# Shaping a minibinder against RPB7

A phenylalanine near the N terminus of DNA-directed RNA polymerase II subunit RPB7 touches both helices of a 63-residue minibinder. It belongs to a site built mostly of strands, with a hydrophobic middle and charged edges. All structures and binding effects here come from computation, not experiment.

Target sequence: MFFIKDLSLNITLHPSFFGPRMKQYLKTKLLEEVEGSCTGKFGYILCVLDYDNIDIQRGRILPTDGSAEFNVKYRAVVFKPFKGEVVDGTVVSCSQHGFEVQVGPMKVFVTKHLMPQDLTFNAGSNPPSYQSSEDVITIKSRIRVKIEGCISQVSSIHAIGSIKEDYLGAI

Starting binder: DRDEIIERRFKIQQQLMKLLKKLKKLRKKKKGSDKGTRKKYKKLVNKIFELLEEFIKIQRELR

Predicted complex (target, then binder):
């Protein structure tokens, strides 16, 4: 789920940014490029740690246009979900298509097909809810969900979750 | 108890998200060279490391 990783990023800097504020610009550019980004390899980058100690290696000048390429090394907290994990979260949206569970930085969507059959959508409640004879699931409900699959995109991480099994669902 | 362990993990998860948000706010304030702010930042980073160590321990117990 949560990890600390030592990572690096190559940043190319146009000559117009050369000067006394170059390090500050590189650090700002690093944060803009990595925080909130997601790759299948590292997962979701939540936060760069040790901002003052970000290691900027010597740049090299590219022969094409005089730009400088820097290898920037940093440490970050990353979030990577695994299929089959059972996790707890909080419902943040509820609609006829299913409900979303917030698990750290990730949203887990539970579709109708991944709910117990007796859990039905009640559009007439305020806020909207999923109800059975035993449970009510709505915004702010605490839910135990099993991760069935993960979808990583450039700047987002989403998952599909199930509450079909007896040990899952409202808690 | 497995349910108790999962409950502890959720509480750590909530606390981590709060501390990471706080760290980002402190990072913005570090534009000044205030020693108090730098000390708060380092202390917060250490607290985040401690929580992550506990989180990793719990994850191993759940496997």
């Amino acid at each position: 789920m949560f990890f600390i990783k030592d990572l690096s990023l190559n940043i190319t800097l146009h000559p117009s940014f050369f000067g006394p504020r170059m390090k500050q610009y590189l650090k700002t550019k690093l944060l803009e490029e990595v925080e909130g980004s997601c790759t299948g390899k590292f997962g979701y980058i939540l936060c760069v740690l040790d901002y003052d100690n970000i290691d900027i290696q010597r740049g090299r000048i590219l022969p094409t246009d005089g730009s400088a390429e820097f290898n920037v090394k940093y440490r970050a907290v990353v979030f990577k979900p695994f299929k089959g994990e059972v996790v707890d979260g909080t419902v943040v949206s509820c609609s006829q298509h299913g409900f979303e569970v917030q698990v750290g930085p990730m949203k887990v969507f539970v579709t109708k097909h991944l709910m117990p059959q007796d859990l039905t959508f009640n559009a007439g409640s305020n806020p909207p809810s999923y109800q059975s004879s035993e449970d009510v699931i709505t915004i702010k409900s605490r839910i135990r969900v099993k991760i069935e699959g993960c979808i990583s995109q450039v700047s987002s991480i989403h998952a599909i979750g199930s509450i079909k099994e007896d040990y899952l669902g409202a808690i | 108890d497995r349910d108790e362990i999962i409950e502890r993990r959720f509480k750590i998860q909530q606390q981590l998200m709060k501390l990471l948000k706080k760290l980002k706010k402190l990072r913005k304030k570090k534009k000044g060279s205030d020693k108090g702010t730098r000390k708060k930042y380092k202390k917060l980073v250490n607290k985040i490391f401690e929580l992550l160590e506990e989180f990793i321990k719990i994850q191993r117990e759940l496997r």

Each mutant changes the running best, initially the starting binder, and is compared with it. Changes carry forward only where stated.

## The helix ends and the strand surface

Do D3N and F55L favour or disfavour binding? Binder D3 pairs with target R144, and binder F55 rests against target M1 and F2.

Result: Neither, by prediction. The asparagine hydrogen-bonds to R144 and the leucine keeps F2, which may be enough.

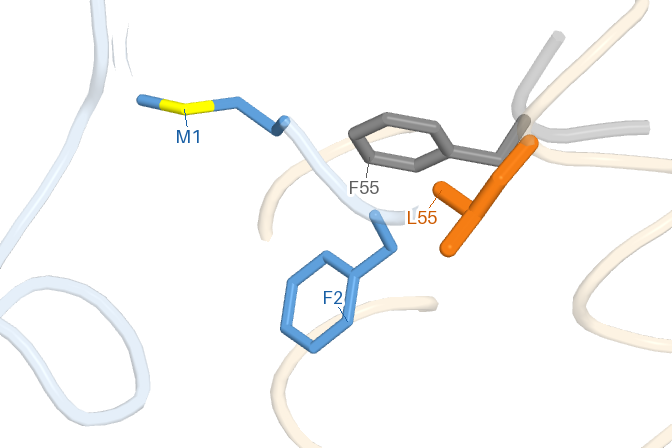
F55L beside target M1 and F2, with the old side chain gray, the new one orange and target residues blue. In every panel, a dashed line is a polar contact in that particular model; the text follows the consensus of the predictions, so the two can differ.

How would R27A and Q59R change the interaction? Binder R27 touches target L31 and Y51, pairs with E35 and hydrogen-bonds to the V48 backbone. Binder Q59 hydrogen-bonds to target E85.

Result: They are predicted to weaken it. Alanine holds no lasting contact, and the binder sits differently, with its R59 reaching target E35, perhaps because the original anchor is gone.

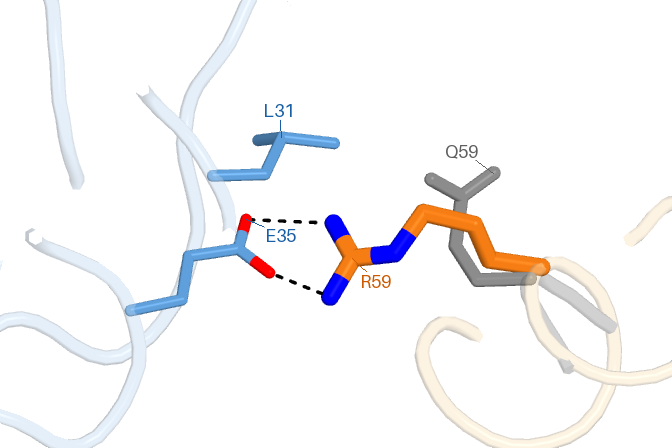
Q59R near target L31 and E35, with the old binder overlaid on the new pose.

Are R9H and Q13M affinity-enhancing, affinity-reducing or affinity-neutral? Binder R9 hydrogen-bonds to the target's V86 backbone, while binder Q13 touches target F2, V103 and G104.

Result: Affinity-neutral, as modelled. Histidine only grazes target V87, but methionine adds target M1, possibly compensating.

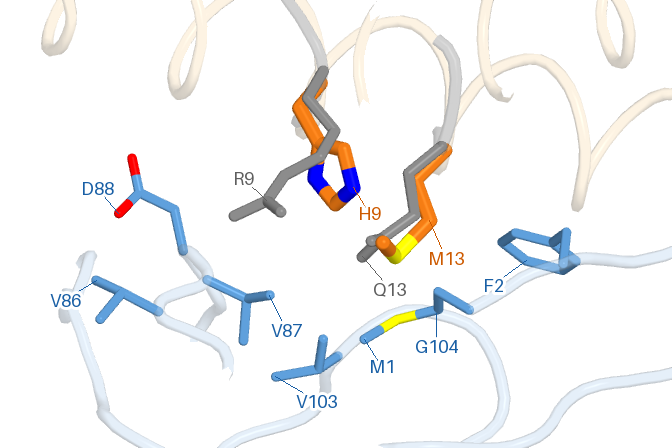
R9H and Q13M among target M1, F2, V86 and V87.

Do I6Y and Q59D leave affinity intact? Binder I6 leans on target R144, and binder Q59 bonds to target E85.

Result: No, predicted affinity increases, and both changes carry forward. Tyrosine spans target V86 and R144, which plausibly outweighs placing aspartate near the similarly charged E85, though neither change is tested alone.

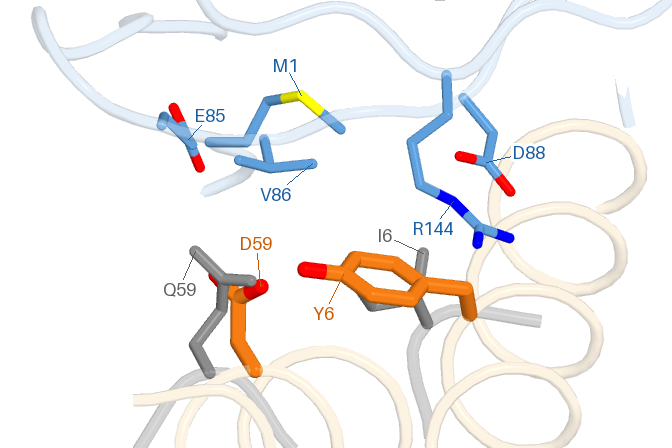
I6Y and Q59D with target E85, V86 and R144.

## Along the first helix

Do L16R and K24H help, hurt or make no difference? Binder L16 contacts target F2, while binder K24 touches target C47 and hydrogen-bonds to the L46 backbone.

Result: They hurt predicted binding badly. No reliable bound arrangement emerges, so new contacts are unknown; burying a charge beside F2 is one possible cause.

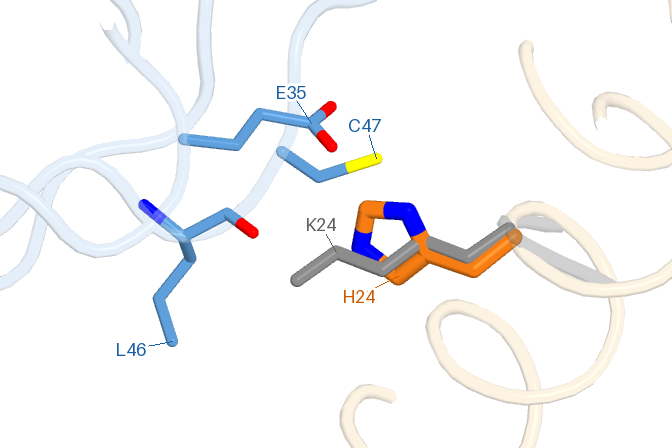
K24H overlaid on the earlier pose, near target E35, L46 and C47.

Do Y6P and R27Q favour or disfavour binding? Binder Y6 covers target V86 and R144; binder R27 engages target L31, E35, V48 and Y51.

Result: They strongly disfavour it in the model, which cannot place the binder with confidence. Proline may disrupt the helix, and glutamine lacks the charge to pair with E35.

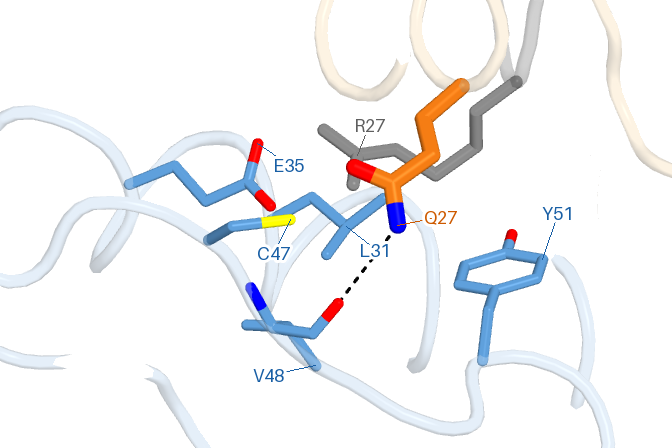
R27Q with target L31, E35, V48 and Y51.

How would L20I and R27Y alter the interaction? Binder L20 sits against target L46, C47 and V77, and binder R27 pairs with target E35.

Result: They are expected to weaken it. Isoleucine loses V77, while tyrosine keeps target L31 and Y51 but gives up the polar links to E35 and V48. Either loss could matter.

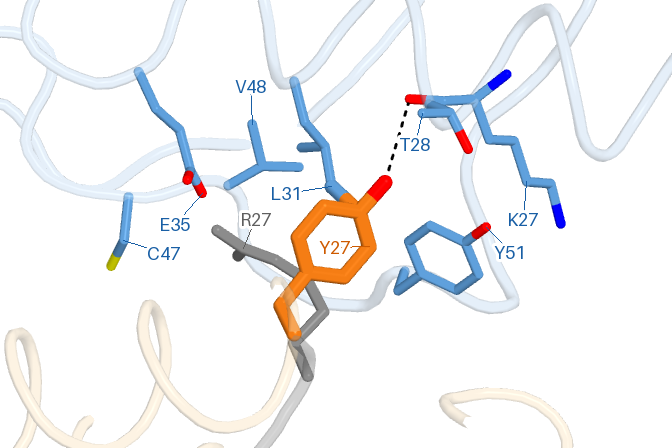
R27Y among target L31, E35, V48 and Y51.

## The charged rim and the hydrophobic middle

Do D3N and F49E count as affinity-enhancing, reducing or neutral? Binder D3 pairs with target R144; binder F49 lies against target I4, L49 and R75.

Result: Affinity-enhancing, by prediction, and both join the running best. Asparagine hydrogen-bonds to R144, and glutamate forms a salt bridge with R75 despite nearby target D50. That bridge is a plausible reason, although F49E is never tried alone.

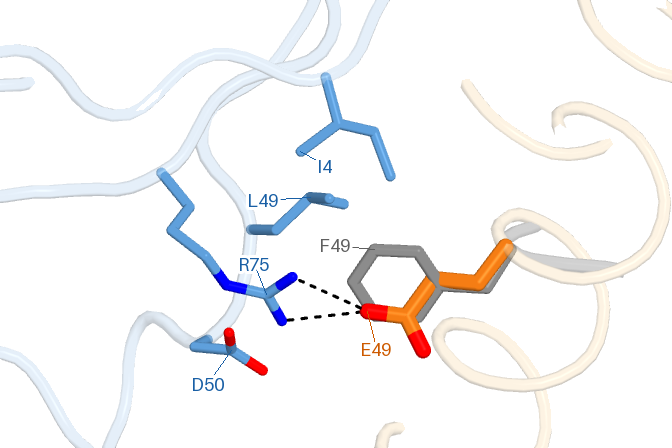
F49E beside target I4, L49, D50 and R75.

Is affinity intact after R27L and R63N? Binder R27 meets target L31, E35 and Y51, and binder R63 now touches target F82.

Result: No, computed affinity drops sharply. Leucine touches E35 without balancing its charge, asparagine finds no stable partner, and hydrogen bonds to target R144 and L46 disappear. All may contribute.

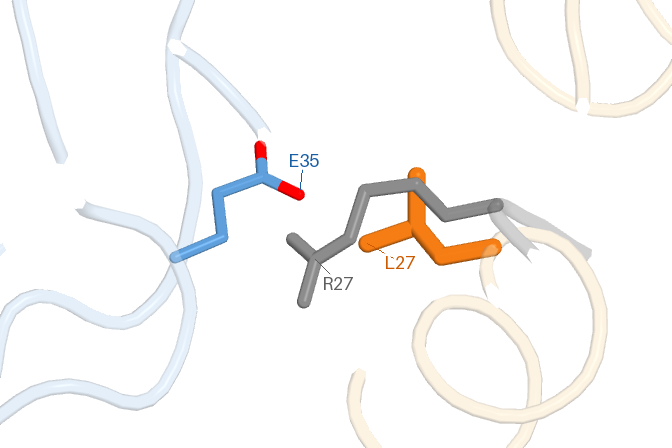
R27L beside target E35, with the old binder overlaid on the new pose.

How do Y6N and Q13H rate: helpful, harmful or neutral? Binder Y6 covers target V86 and R144; binder Q13 touches target F2 and now hydrogen-bonds to the D88 backbone.

Result: Harmful to predicted binding. Asparagine merely brushes the tyrosine's partners, and histidine reaches target F2 and F79 but loses the backbone bond, suggesting a looser fit.

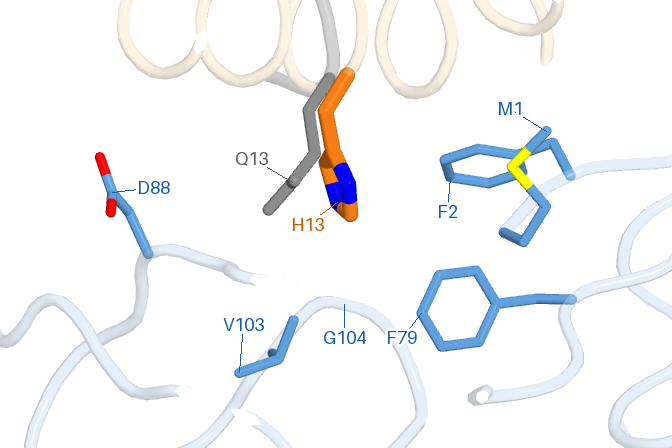
Q13H near target F2, F79 and D88.

Do K11E and L51V favour or disfavour binding? Neither original binder residue touches the target consistently.

Result: They do neither, as computed. The replacements also stay clear of the target, which probably explains the tolerance.

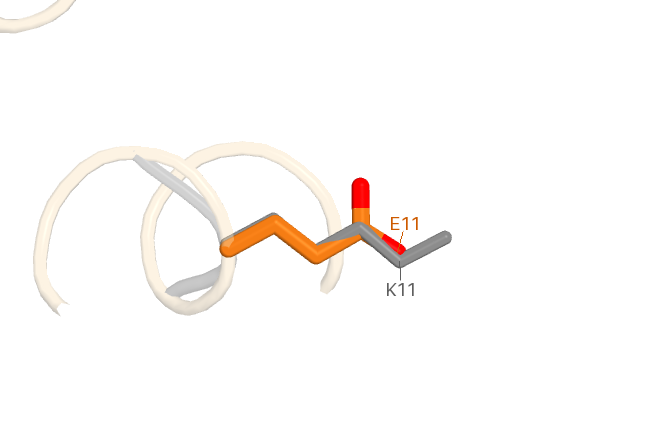
K11E, with no target residue close enough to draw.

How would M17K and F55Y affect the interaction? Binder M17 contacts target F2, L46, G104 and P105; binder F55 contacts target M1 and F2.

Result: They likely wouldn't change it, according to the model. Tyrosine preserves the ring's contacts, but lysine loses all of methionine's. The contacts do not explain why this is tolerated.

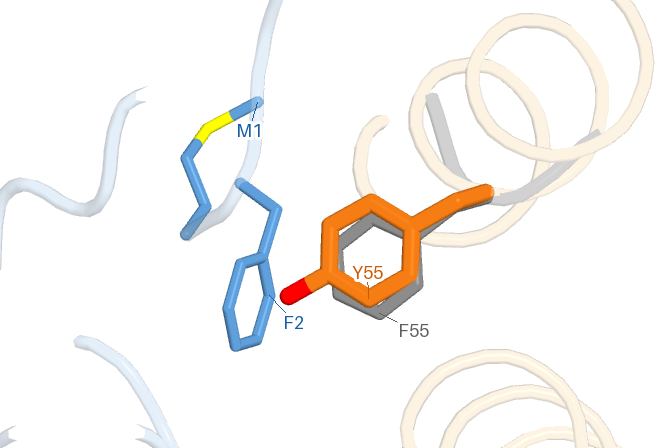
F55Y against target M1 and F2.

## Around the target's acidic loops

Are R27Y and E49R affinity-enhancing, reducing or neutral? Binder R27 pairs with target E35, and binder E49 with target R75.

Result: Strongly affinity-reducing, by prediction. Tyrosine retains only target L31, and the new arginine pairs with target D50. That bridge apparently cannot replace the original pairings and binder K24's lost contacts.

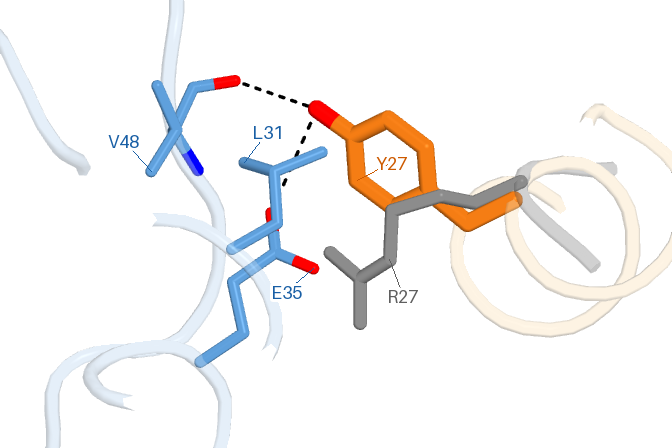
R27Y near target L31, E35 and V48, with the old binder overlaid on the new pose.

Do R27W and Y41R leave affinity intact? Binder R27 meets target L31, E35 and Y51; binder Y41 touches target Y51 and hydrogen-bonds to its backbone.

Result: Yes, predicted affinity is about the same. Tryptophan covers L31 and Y51, while the new arginine takes over E35 and bonds to the target's V48 backbone. This suggests that either helix can supply the positive charge.

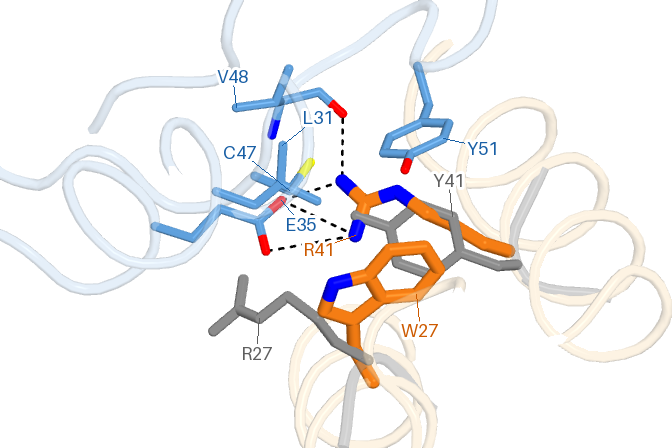
R27W and Y41R near target L31, E35 and Y51, with the old binder overlaid on the new pose.

## The target's arginine pair and the second helix

Do Y6D and R63N help, hurt or make no difference? Binder Y6 covers target V86 and R144, and binder R63 touches target F82.

Result: They hurt modelled binding. Aspartate gains a salt bridge with R144, but the V86 and F82 contacts vanish, as does binder N3's hydrogen bond. Charge pairing seems insufficient compensation.

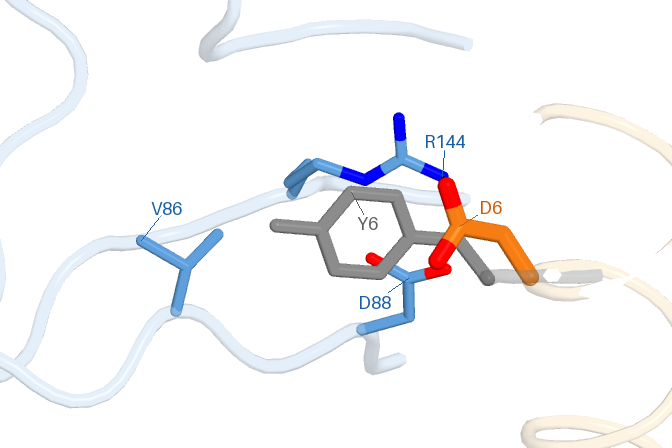
Y6D beside target V86, D88 and R144.

Do E7D and K24N favour or disfavour binding? Binder E7 pairs with target R142; binder K24 contacts target L46 and C47.

Result: They are predicted to disfavour it. Aspartate keeps R142 but approaches negatively charged target D88, asparagine loses contact, and the binder shifts. The shorter side chains may lack the necessary reach.

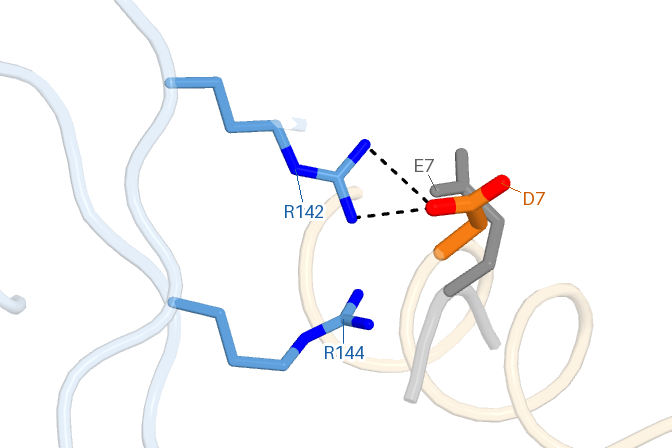
E7D with target R142 and R144.

How would K42R and L52A change the interaction? Binder K42 has no regular partner, while binder L52 rests on target F2, I4 and V77.

Result: They are predicted to strengthen it, and both carry forward. Arginine pairs with target D52, alanine keeps I4 and V77, and binder V45 and I48 reach target C47 as binder L20 leaves it. The new bridge, a resettled second helix or both could be responsible.

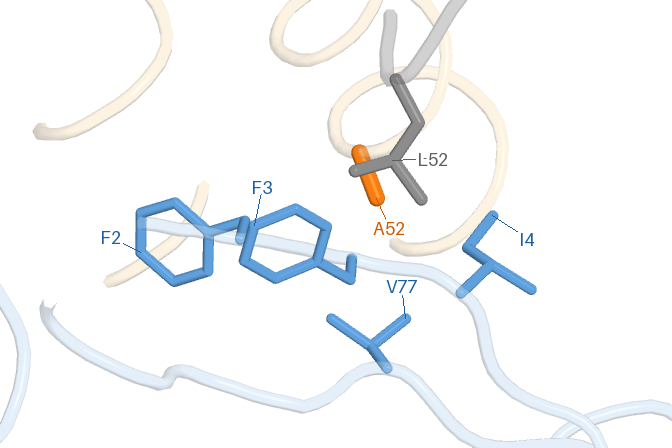
L52A near target F2, F3, I4 and V77.

## The whole interface

The best design overall carries D3N, I6Y, K42R, F49E, L52A and Q59D, and is predicted to bind far better than the start.

Final binder: DRNEIYERRFKIQQQLMKLLKKLKKLRKKKKGSDKGTRKKYRKLVNKIEELAEEFIKIDRELR

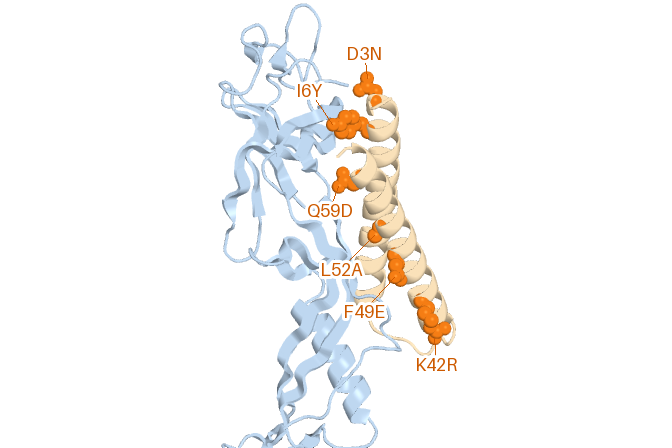
The final complex, with the target pale blue, the binder pale orange and changed side chains as orange spheres.

What does RPB7 want from a binder? The predictions favour a hydrophobic middle, with binder L16 and F55 against target F2, and binder L20, V45 and I48 along target L46 and C47. Bulk is not needed everywhere, since the best design has alanine at binder position 52.

At the edges, they favour an aromatic ring at binder position 6 over target V86 and R144, alongside long, oppositely charged partners: binder E7 for target R142, binder R27 for target E35, binder R42 for target D52, and binder E49 for target R75. Every mutant replacing R27 fares worse, except when an arginine at position 41 takes over its role.

Because the changes come in pairs, individual blame is uncertain. Still, the predictions argue against proline or small polar residues at binder position 6, a charge at 16, shorter replacements for K24, a positive charge at 49, and leaving target E35 without a positive partner.